Interviewer: The target is a GCN5-related N-acetyltransferase from Eubacteriales.
Target sequence: MNIKLVHTISVEDYNDLRSGVGWETLENEQAQRGIENTYYLVAAIKDERTIGLTRVISDGGYIALIADVIVNPDYQGQGIGKMLVEDALTFIETHLGKDELMVMVNLMAAKGKEKFYEKCGLRVRPNNEAGAGMCLYFNKK
Starting binder, a nanobody numbered sequentially along its chain: QVQLQESGGGLVQAGGSLRLSCAVSGIDLSLNAMYWYRQAPGKQRELVAIIFPDDSTFYADSAKGRFTISRDNTKNTVYLQMDNLKPEDTAVYYCNAYYKRQDYWGQGTQVTVSS

In silico complex, binder last:
């Protein structure tokens, strides 16, 4: 069984991955705009099926957001999620953090995944230096 | 200019070993992930192994326990040590990098494992 890494994803495959982990699918044009404006995307394909994804959202400046860390449930527990996140972190450091420029990398961990991301080098918030992360949904179904 | 050049392929009997090398120019290995892929006749190119700048690694299931990816930053070279080779490992092996939003590939090196 073979895996390859690619740096784009169709809207259909993106929504299939989202629904496969219980997330709401996105309207096609919204999803397409998000994919097209993604700073860095890496997806794992196995037997012509997209089984994993990680996206980096950034304007090319000092801030990067890691989002859509998804692995198809049938392929979880095989190190694919860690590999995709490490690939994204490497890309961020090389392209945003070149010449030792400071880069702040953020993400919103799914409940229970905090330790996983700490092993990747991220720090949990809140902490002694920073407050909690904050989020708001508009038009949540 | 980014260039990747593989070497070290050849014919080997099943159970044998080979060490592939990928000479890299134009990319700093201490800052970039490097990949090995392979392509058997009539099949799609598939990932074999990844090495990240912190020396952490990923291996495809077909490679786990038999193959080891490594690097030497002073020679700007990536290696794939392949042990206990099987006929199904017969393929062209490619070194790969994704750098500045482009894939770079070497020309490939043929590995042939006879029974």
């Amino acid at each position: 069984m073979n895996i390859k890494l690619v740096h784009t994803i169709s809207v259909e495959d993106y929504n299939d991955l989202r629904s496969g982990v219980g997330w709401e699918t996105l309207e096609n044009e919204q999803a397409q705009r998000g994919i097209e404006n993604t700073y860095y995307l890496v997806a794992a394909i196995k037997d012509e099926r997209t089984i994993g994804l990680t996206r980096v959202i950034s304007d090319g400046g000092y801030i990067a957001l890691i989002a859509d860390v998804i692995v198809n449930p049938d392929y979880q527990g095989q190190g694919i999620g860690k590999m995709l996140v490490e690939d994204a972190l490497t890309f961020i450091e090389t392209h945003l953090g070149k010449d030792e420029l400071m880069v702040m990398v953020n993400l919103m961990a799914a409940k229970g995944k905090e330790k996983f991301y700490e092993k990747c080098g991220l720090r949990v918030r809140p902490n002694n230096e920073a407050g909690a992360g904050m989020c708001l949904y508009f038009n949540k179904k | 200019q980014v260039q990747l050049q593989e070497s070290g392929g050849g014919l080997v009997q099943a159970g044998g070993s080979l060490r592939l090398s990928c000479a890299v120019s134009g990319i700093d290995l201490s800052l970039n992930a490097m990949y090995w892929y392979r392509q058997a006749p009539g099949k799609q190119r598939e990932l074999v192994a990844i090495i990240f700048p912190d020396d952490s690694t990923f291996y495809a299931d077909s490679a786990k326990g038999r193959f080891t990816i490594s690097r030497d930053n002073t020679k700007n070279t990536v290696y794939l040590q392949m042990d206990n080779l099987k006929p199904e490992d017969t393929a062209v092996y490619y070194c790969n990098a994704y750098y500045k939003r482009q894939d770079y590939w070497g020309q490939g090196t043929q590995v042939t494992v006879s029974s």
Both the structures and every effect on binding discussed here are computed by prediction models; none is a laboratory measurement. The starting design is the first incumbent. In its CDR3, Asp103 makes only slight contact with the target's His7. Is tighter or looser binding predicted after Asp103→His?

Designer: Looser, by a wide margin, in the prediction. The model finds no reliable way to dock this mutant, so there are no new contacts to read. A plausible factor is the lost negative charge beside His7, though so light a contact hardly explains so large a drop. The starting design remains the incumbent.

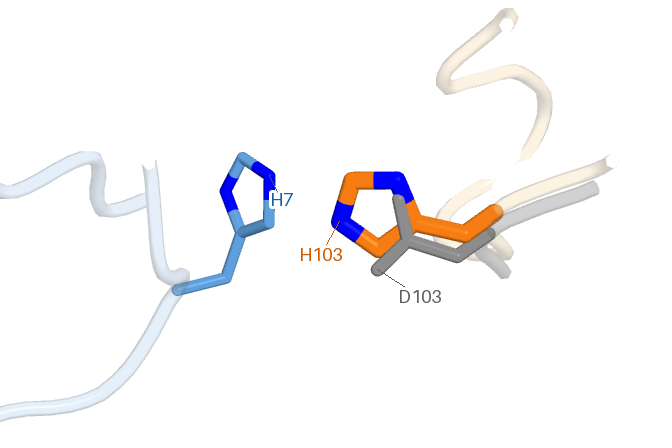
Close-up of Asp103→His, with the old side chain in gray, the new one in orange and the target's His7 in blue. Each close-up shows one of several predicted models, with close polar atoms joined by dashes; some don't hold up in repeat predictions, and the text doesn't count them.

Interviewer: Next, Ile50→Met + Lys100→Tyr. In CDR2, Ile50 packs against the target's Met83; in CDR3, the backbone of Lys100 hydrogen-bonds to His95. Is this mutant expected to keep, gain or lose binding?

Designer: Likely to lose binding, and heavily. No trustworthy complex emerges from the model. Methionine is still greasy and tyrosine still has a backbone, so the listed contacts don't explain the result, and the two changes can't be judged separately. The incumbent stays.

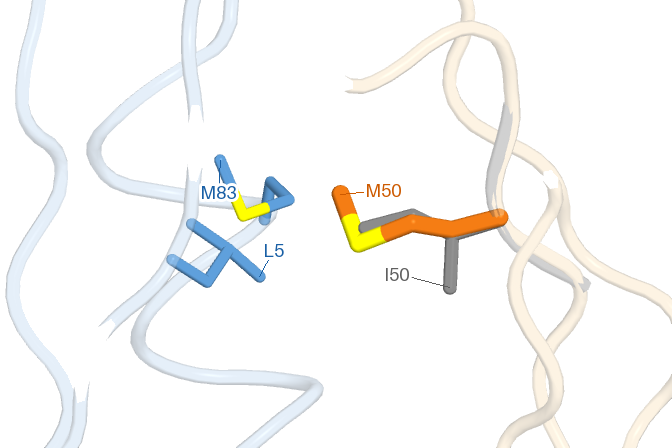
Close-up of Ile50→Met laid onto the earlier design's pose, with the target's Leu5 and Met83.

Interviewer: Tyr35, in CDR1, packs on the target's Leu5 and hydrogen-bonds to Asp87. Is Tyr35→Ser an upgrade, by the predictions?

Designer: No, a predicted downgrade, and a large one. The modelled interface is lost. Serine keeps a hydroxyl but has no aromatic ring, so it is probably too small to replace tyrosine's packing on Leu5. The incumbent is unchanged.

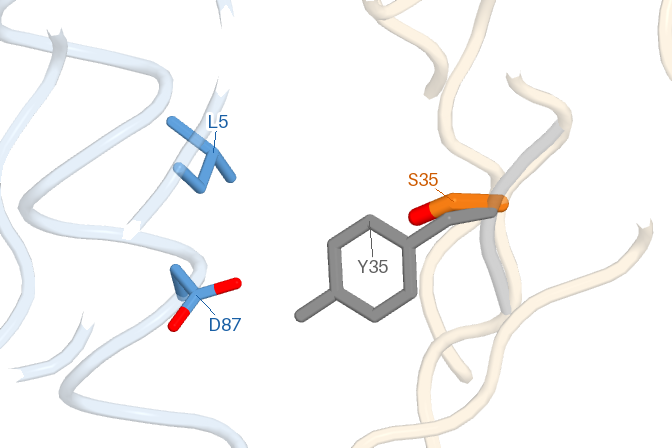
Close-up of Tyr35→Ser laid onto the earlier design's pose, with the target's Leu5 and Asp87.

Interviewer: Back to Ile50 and its packing on Met83, this time with Ile50→Asn alone. Is the target predicted to be bound less tightly?

Designer: Yes, much less tightly. The model can't place this mutant on the target with any confidence. The likely reason is polarity: asparagine puts an amide where a greasy side chain met a greasy methionine. The starting design is still the incumbent.

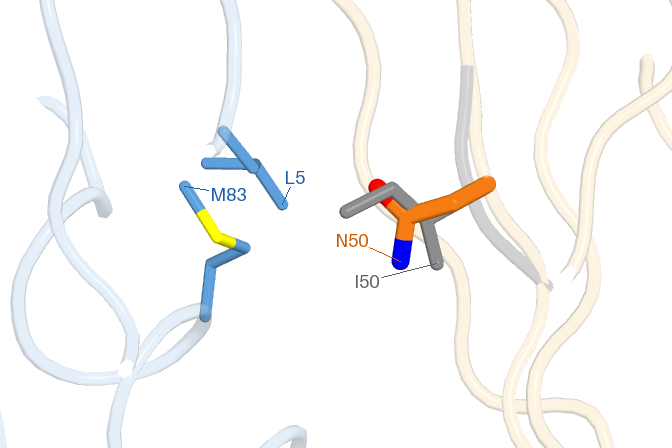
Close-up of Ile50→Asn laid onto the earlier design's pose, with the target's Leu5 and Met83.

Interviewer: And Tyr35→Pro, at the residue that touches Leu5 and Asp87? Would it be expected to raise or lower binding relative to the incumbent?

Designer: Lower it, most likely, and by a lot. Again no dependable complex is modelled. Proline has neither the aromatic ring nor the hydroxyl, so both of tyrosine's contacts are probably forfeited. The incumbent holds.

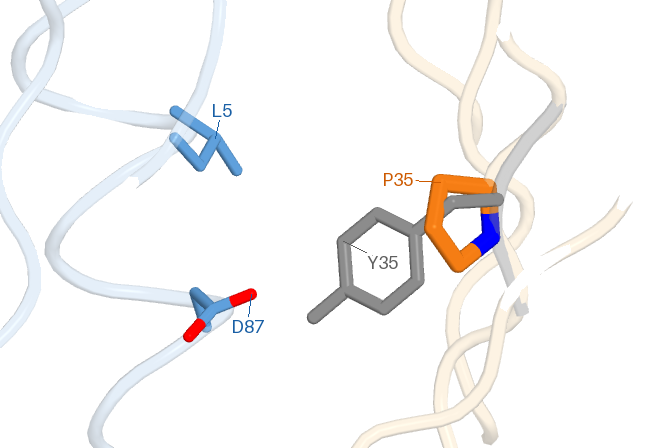
Close-up of Tyr35→Pro laid onto the earlier design's pose, with the target's Leu5 and Asp87.

Interviewer: Now Pro53→Ser + Arg101→Lys. Pro53, in CDR2, packs on the target's Thr90. Arg101, in CDR3, packs on Tyr39 and its side chain hydrogen-bonds to that residue's backbone. In the computational model, does the pair tighten or loosen the complex?

Designer: It tightens the complex, a plain predicted gain. Ser53 now hydrogen-bonds to the target's Glu93, while Lys101 keeps both of arginine's contacts with Tyr39. Nearby, Ala33 comes to pack on Thr90 and Phe52 on Met83. The new polar contact from Ser53 may help, but the changes arrive together, so neither earns sole credit. Both carry forward in a new incumbent.

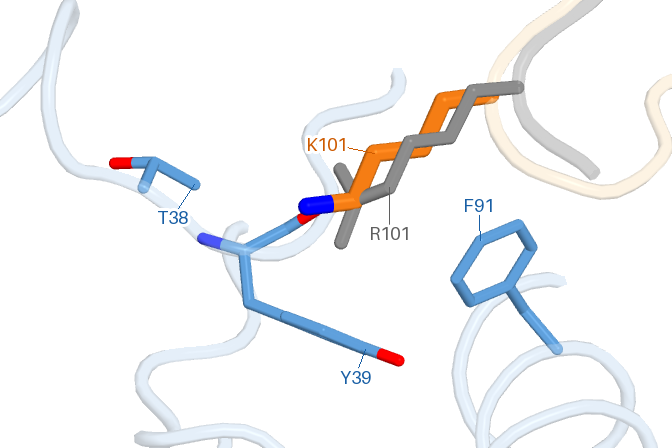
Close-up of Arg101→Lys, with the target's Thr38, Tyr39 and Phe91.

Interviewer: On that incumbent, Lys100→Glu. Lys100 has its backbone hydrogen bond to His95, and its positive charge sits close to the target's Lys98. Tighter or looser predicted binding?

Designer: Neither, really; the prediction is about level. Glu100 keeps the backbone bond to His95, which a change of side chain can leave intact. Removing the like charge near Lys98 brings no clear predicted benefit. The change is not carried forward.

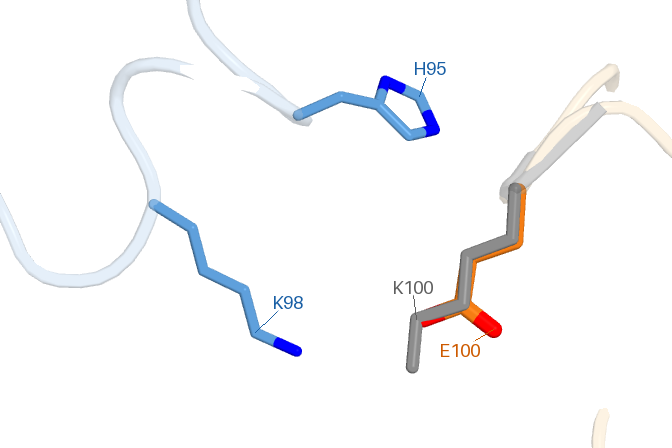
Close-up of Lys100→Glu, with the target's His95 and Lys98.

Interviewer: Then Phe52→Trp + Ser53→Leu. Phe52 packs on Met83, Glu86 and Asp87, and Ser53 hydrogen-bonds to Glu93. Is the mutant expected to keep, gain or lose binding?

Designer: Likely to lose binding, by a large margin. The model no longer commits to a bound arrangement. Leucine's side chain can't hydrogen-bond to Glu93, and tryptophan is bulkier than phenylalanine; either could contribute, and the pair doesn't say which. The incumbent keeps Phe52 and Ser53.

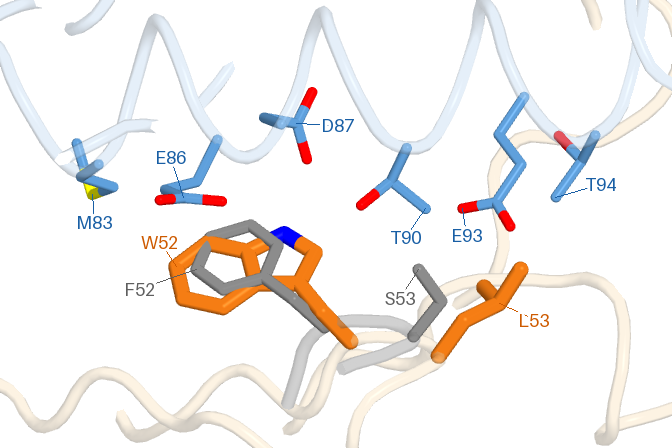
Close-up of Phe52→Trp + Ser53→Leu, with the target's Met83, Glu86, Asp87, Thr90, Glu93 and Thr94.

Interviewer: Ile50→Met returns, now as Ile50→Met + Lys101→Ile. Ile50 still packs on Met83; Lys101 packs on Tyr39 and bonds to its backbone. Is this an upgrade in the predictions?

Designer: No, a steep predicted downgrade, with no interface the model will stand behind. Isoleucine's side chain can't make lysine's hydrogen bond, which may matter, but Ile50→Met is present too and the blame can't be divided. The incumbent stands.

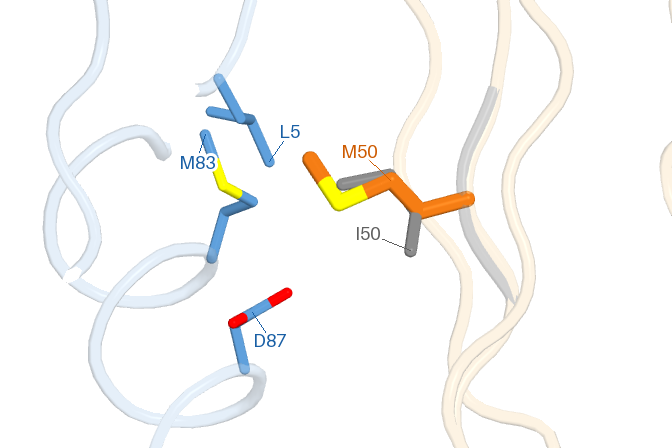
Close-up of Ile50→Met laid onto the earlier design's pose, with the target's Leu5, Met83 and Asp87.

Interviewer: Leu31→Arg, in CDR1. Leu31 touches the target through its backbone, with a hydrogen bond to Thr94. Is the target predicted to be bound less tightly?

Designer: No, more tightly, a plain predicted improvement. The backbone bond to Thr94 remains, and the arginine side chain adds hydrogen bonds to the backbones of Glu93 and Gly97. Ala33 loses its packing on Thr90. Arginine's long, polar side chain probably offers what leucine can't. Arg31 joins the incumbent.

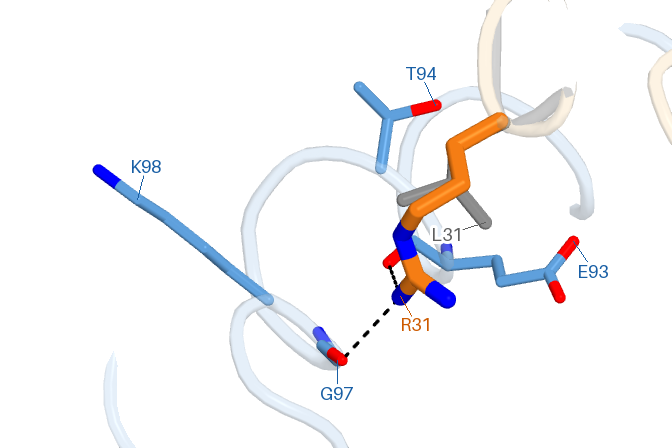
Close-up of Leu31→Arg, with the target's Glu93, Thr94, Gly97 and Lys98.

Interviewer: Leu29→Val, also in CDR1, at a residue with no steady target contact. Relative to the incumbent, is it expected to raise or lower binding?

Designer: Raise it, most likely; the predicted gain is plain. Yet the contacts don't explain it. Val29 touches nothing steadily either, Arg31 loses its bond to Glu93's backbone, and the binder's Asp54 ends up near the target's Glu86, a like charge. Val29 is carried forward, with its reason left open.

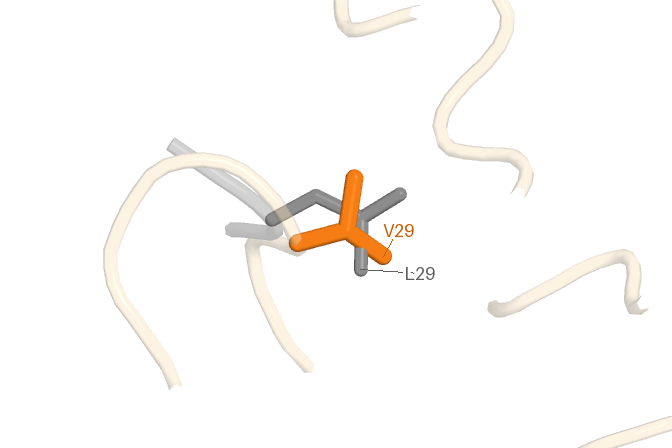
Close-up of Leu29→Val, where no target residue is close enough to be drawn.

Interviewer: Tyr99→Ser + Asp103→Gln, both in CDR3. Tyr99 packs on Thr94, and Asp103 lightly touches His7. Does the model tighten or loosen the complex?

Designer: It loosens the complex, and severely. Ser99 only grazes His95, Gln103 makes faint contact with Leu5 and His7, and Lys101 loses its hydrogen bond to Tyr39's backbone. Serine is probably too small to replace tyrosine's packing, though the glutamine may share the blame. The incumbent is unchanged.

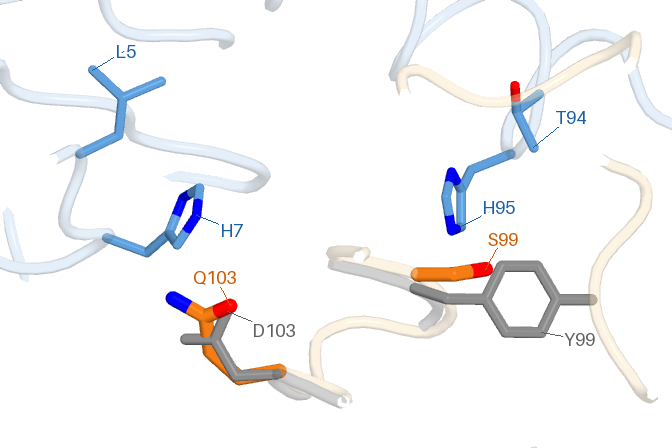
Close-up of Tyr99→Ser + Asp103→Gln, with the target's Leu5, His7, Thr94 and His95.

Interviewer: Tyr35→Leu + Phe58→Tyr. Tyr35 has its contacts with Leu5 and Asp87; Phe58, in CDR2, packs on Met83. Tighter or looser predicted binding?

Designer: Looser, by a wide margin in the prediction, with no credible docked structure. Leucine is greasy but can't hydrogen-bond to Asp87 through its side chain, a likely cost. What Phe58→Tyr does by itself stays unknown. Neither change is kept.

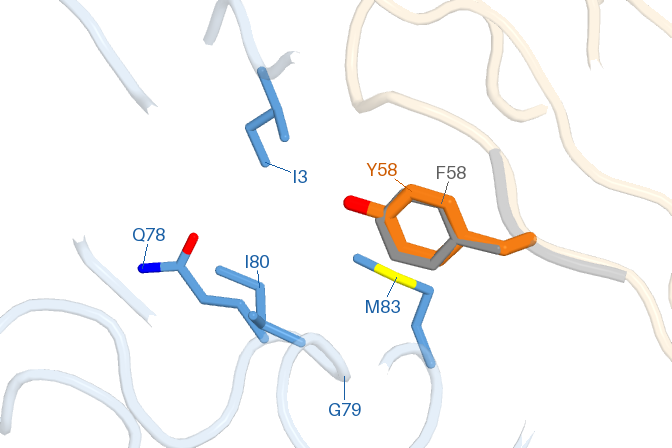
Close-up of Phe58→Tyr laid onto the earlier design's pose, with the target's Ile3, Gln78, Gly79, Ile80 and Met83.

Interviewer: Phe52→Arg + Asp103→Ser. Phe52 packs on Met83, Glu86 and Asp87; Asp103 lightly touches His7. Is binding expected to be kept, gained or lost?

Designer: Likely lost, to a large degree; the model offers no firm complex. Arginine brings a charge that might suit Glu86 and Asp87, but it gives up the aromatic ring, which may cost more. Asp103→Ser confounds the reading. The incumbent stays.

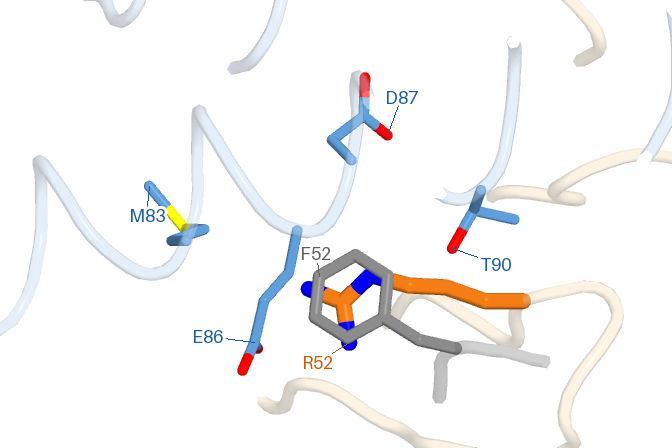
Close-up of Phe52→Arg, with the target's Met83, Glu86, Asp87 and Thr90.

Interviewer: Asp103→Trp, alone, at the same light contact with His7. An upgrade, by the predictions?

Designer: No, a large predicted downgrade, with no settled pose. Tryptophan is far bulkier and lacks aspartate's charge; either may be the problem. The incumbent keeps Asp103.

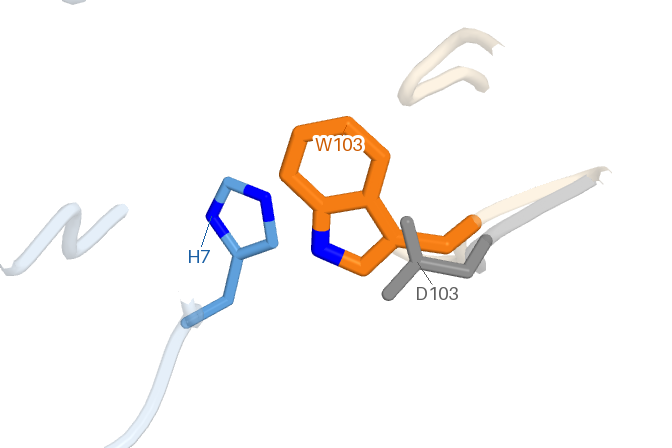
Close-up of Asp103→Trp laid onto the earlier design's pose, with the target's His7.

Interviewer: Which design is best overall?

Designer: The incumbent carrying Leu29→Val, Leu31→Arg, Pro53→Ser and Arg101→Lys. It is predicted to be far better than the start, with a confidently modelled interface.
Final design: QVQLQESGGGLVQAGGSLRLSCAVSGIDVSRNAMYWYRQAPGKQRELVAIIFSDDSTFYADSAKGRFTISRDNTKNTVYLQMDNLKPEDTAVYYCNAYYKKQDYWGQGTQVTVSS

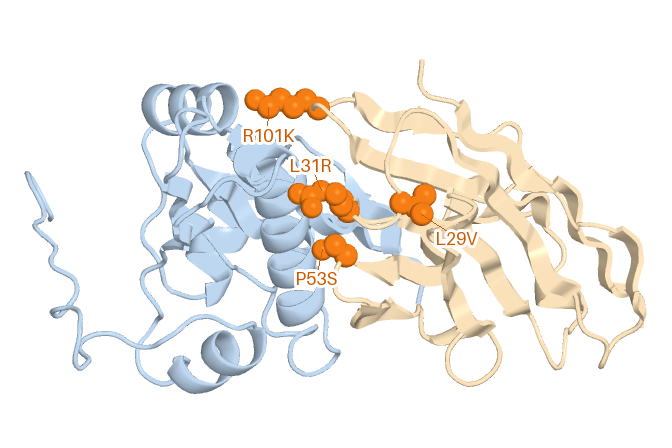
The whole final complex, with the target in pale blue, the binder in pale orange and the side chains that differ from the start as orange spheres.

Interviewer: What does this target want from a binder?

Designer: The predictions favor keeping Tyr35, which pairs an aromatic ring with a hydroxyl for Leu5 and Asp87; serine, proline and, alongside another change, leucine all fare far worse. Around Met83 they favor greasy side chains: Ile50 and Phe52, with Phe58 untested alone. Asparagine at 50 is clearly disfavored, while methionine there fails only in company.

Near Glu93, a small polar Ser53 looks suitable. Arg31 helps when introduced, though its backbone bond to Thr94 is the contact that lasts into the final model. At 101, a long, positively charged side chain suits Tyr39. At 100, the backbone bond to His95 seems to matter more than the charge, since glutamate does as well as lysine.

Keep Tyr99 for Thr94, with some doubt because its only replacement came with another change. Keep Asp103 too: every substitution tried there accompanies a large predicted loss, two of them alone, for reasons the contacts don't settle. The framework contacts of Tyr37, Gln44, Glu46 and Leu47, and those of Tyr98 in CDR3, are never varied, so leaving them alone is the cautious choice.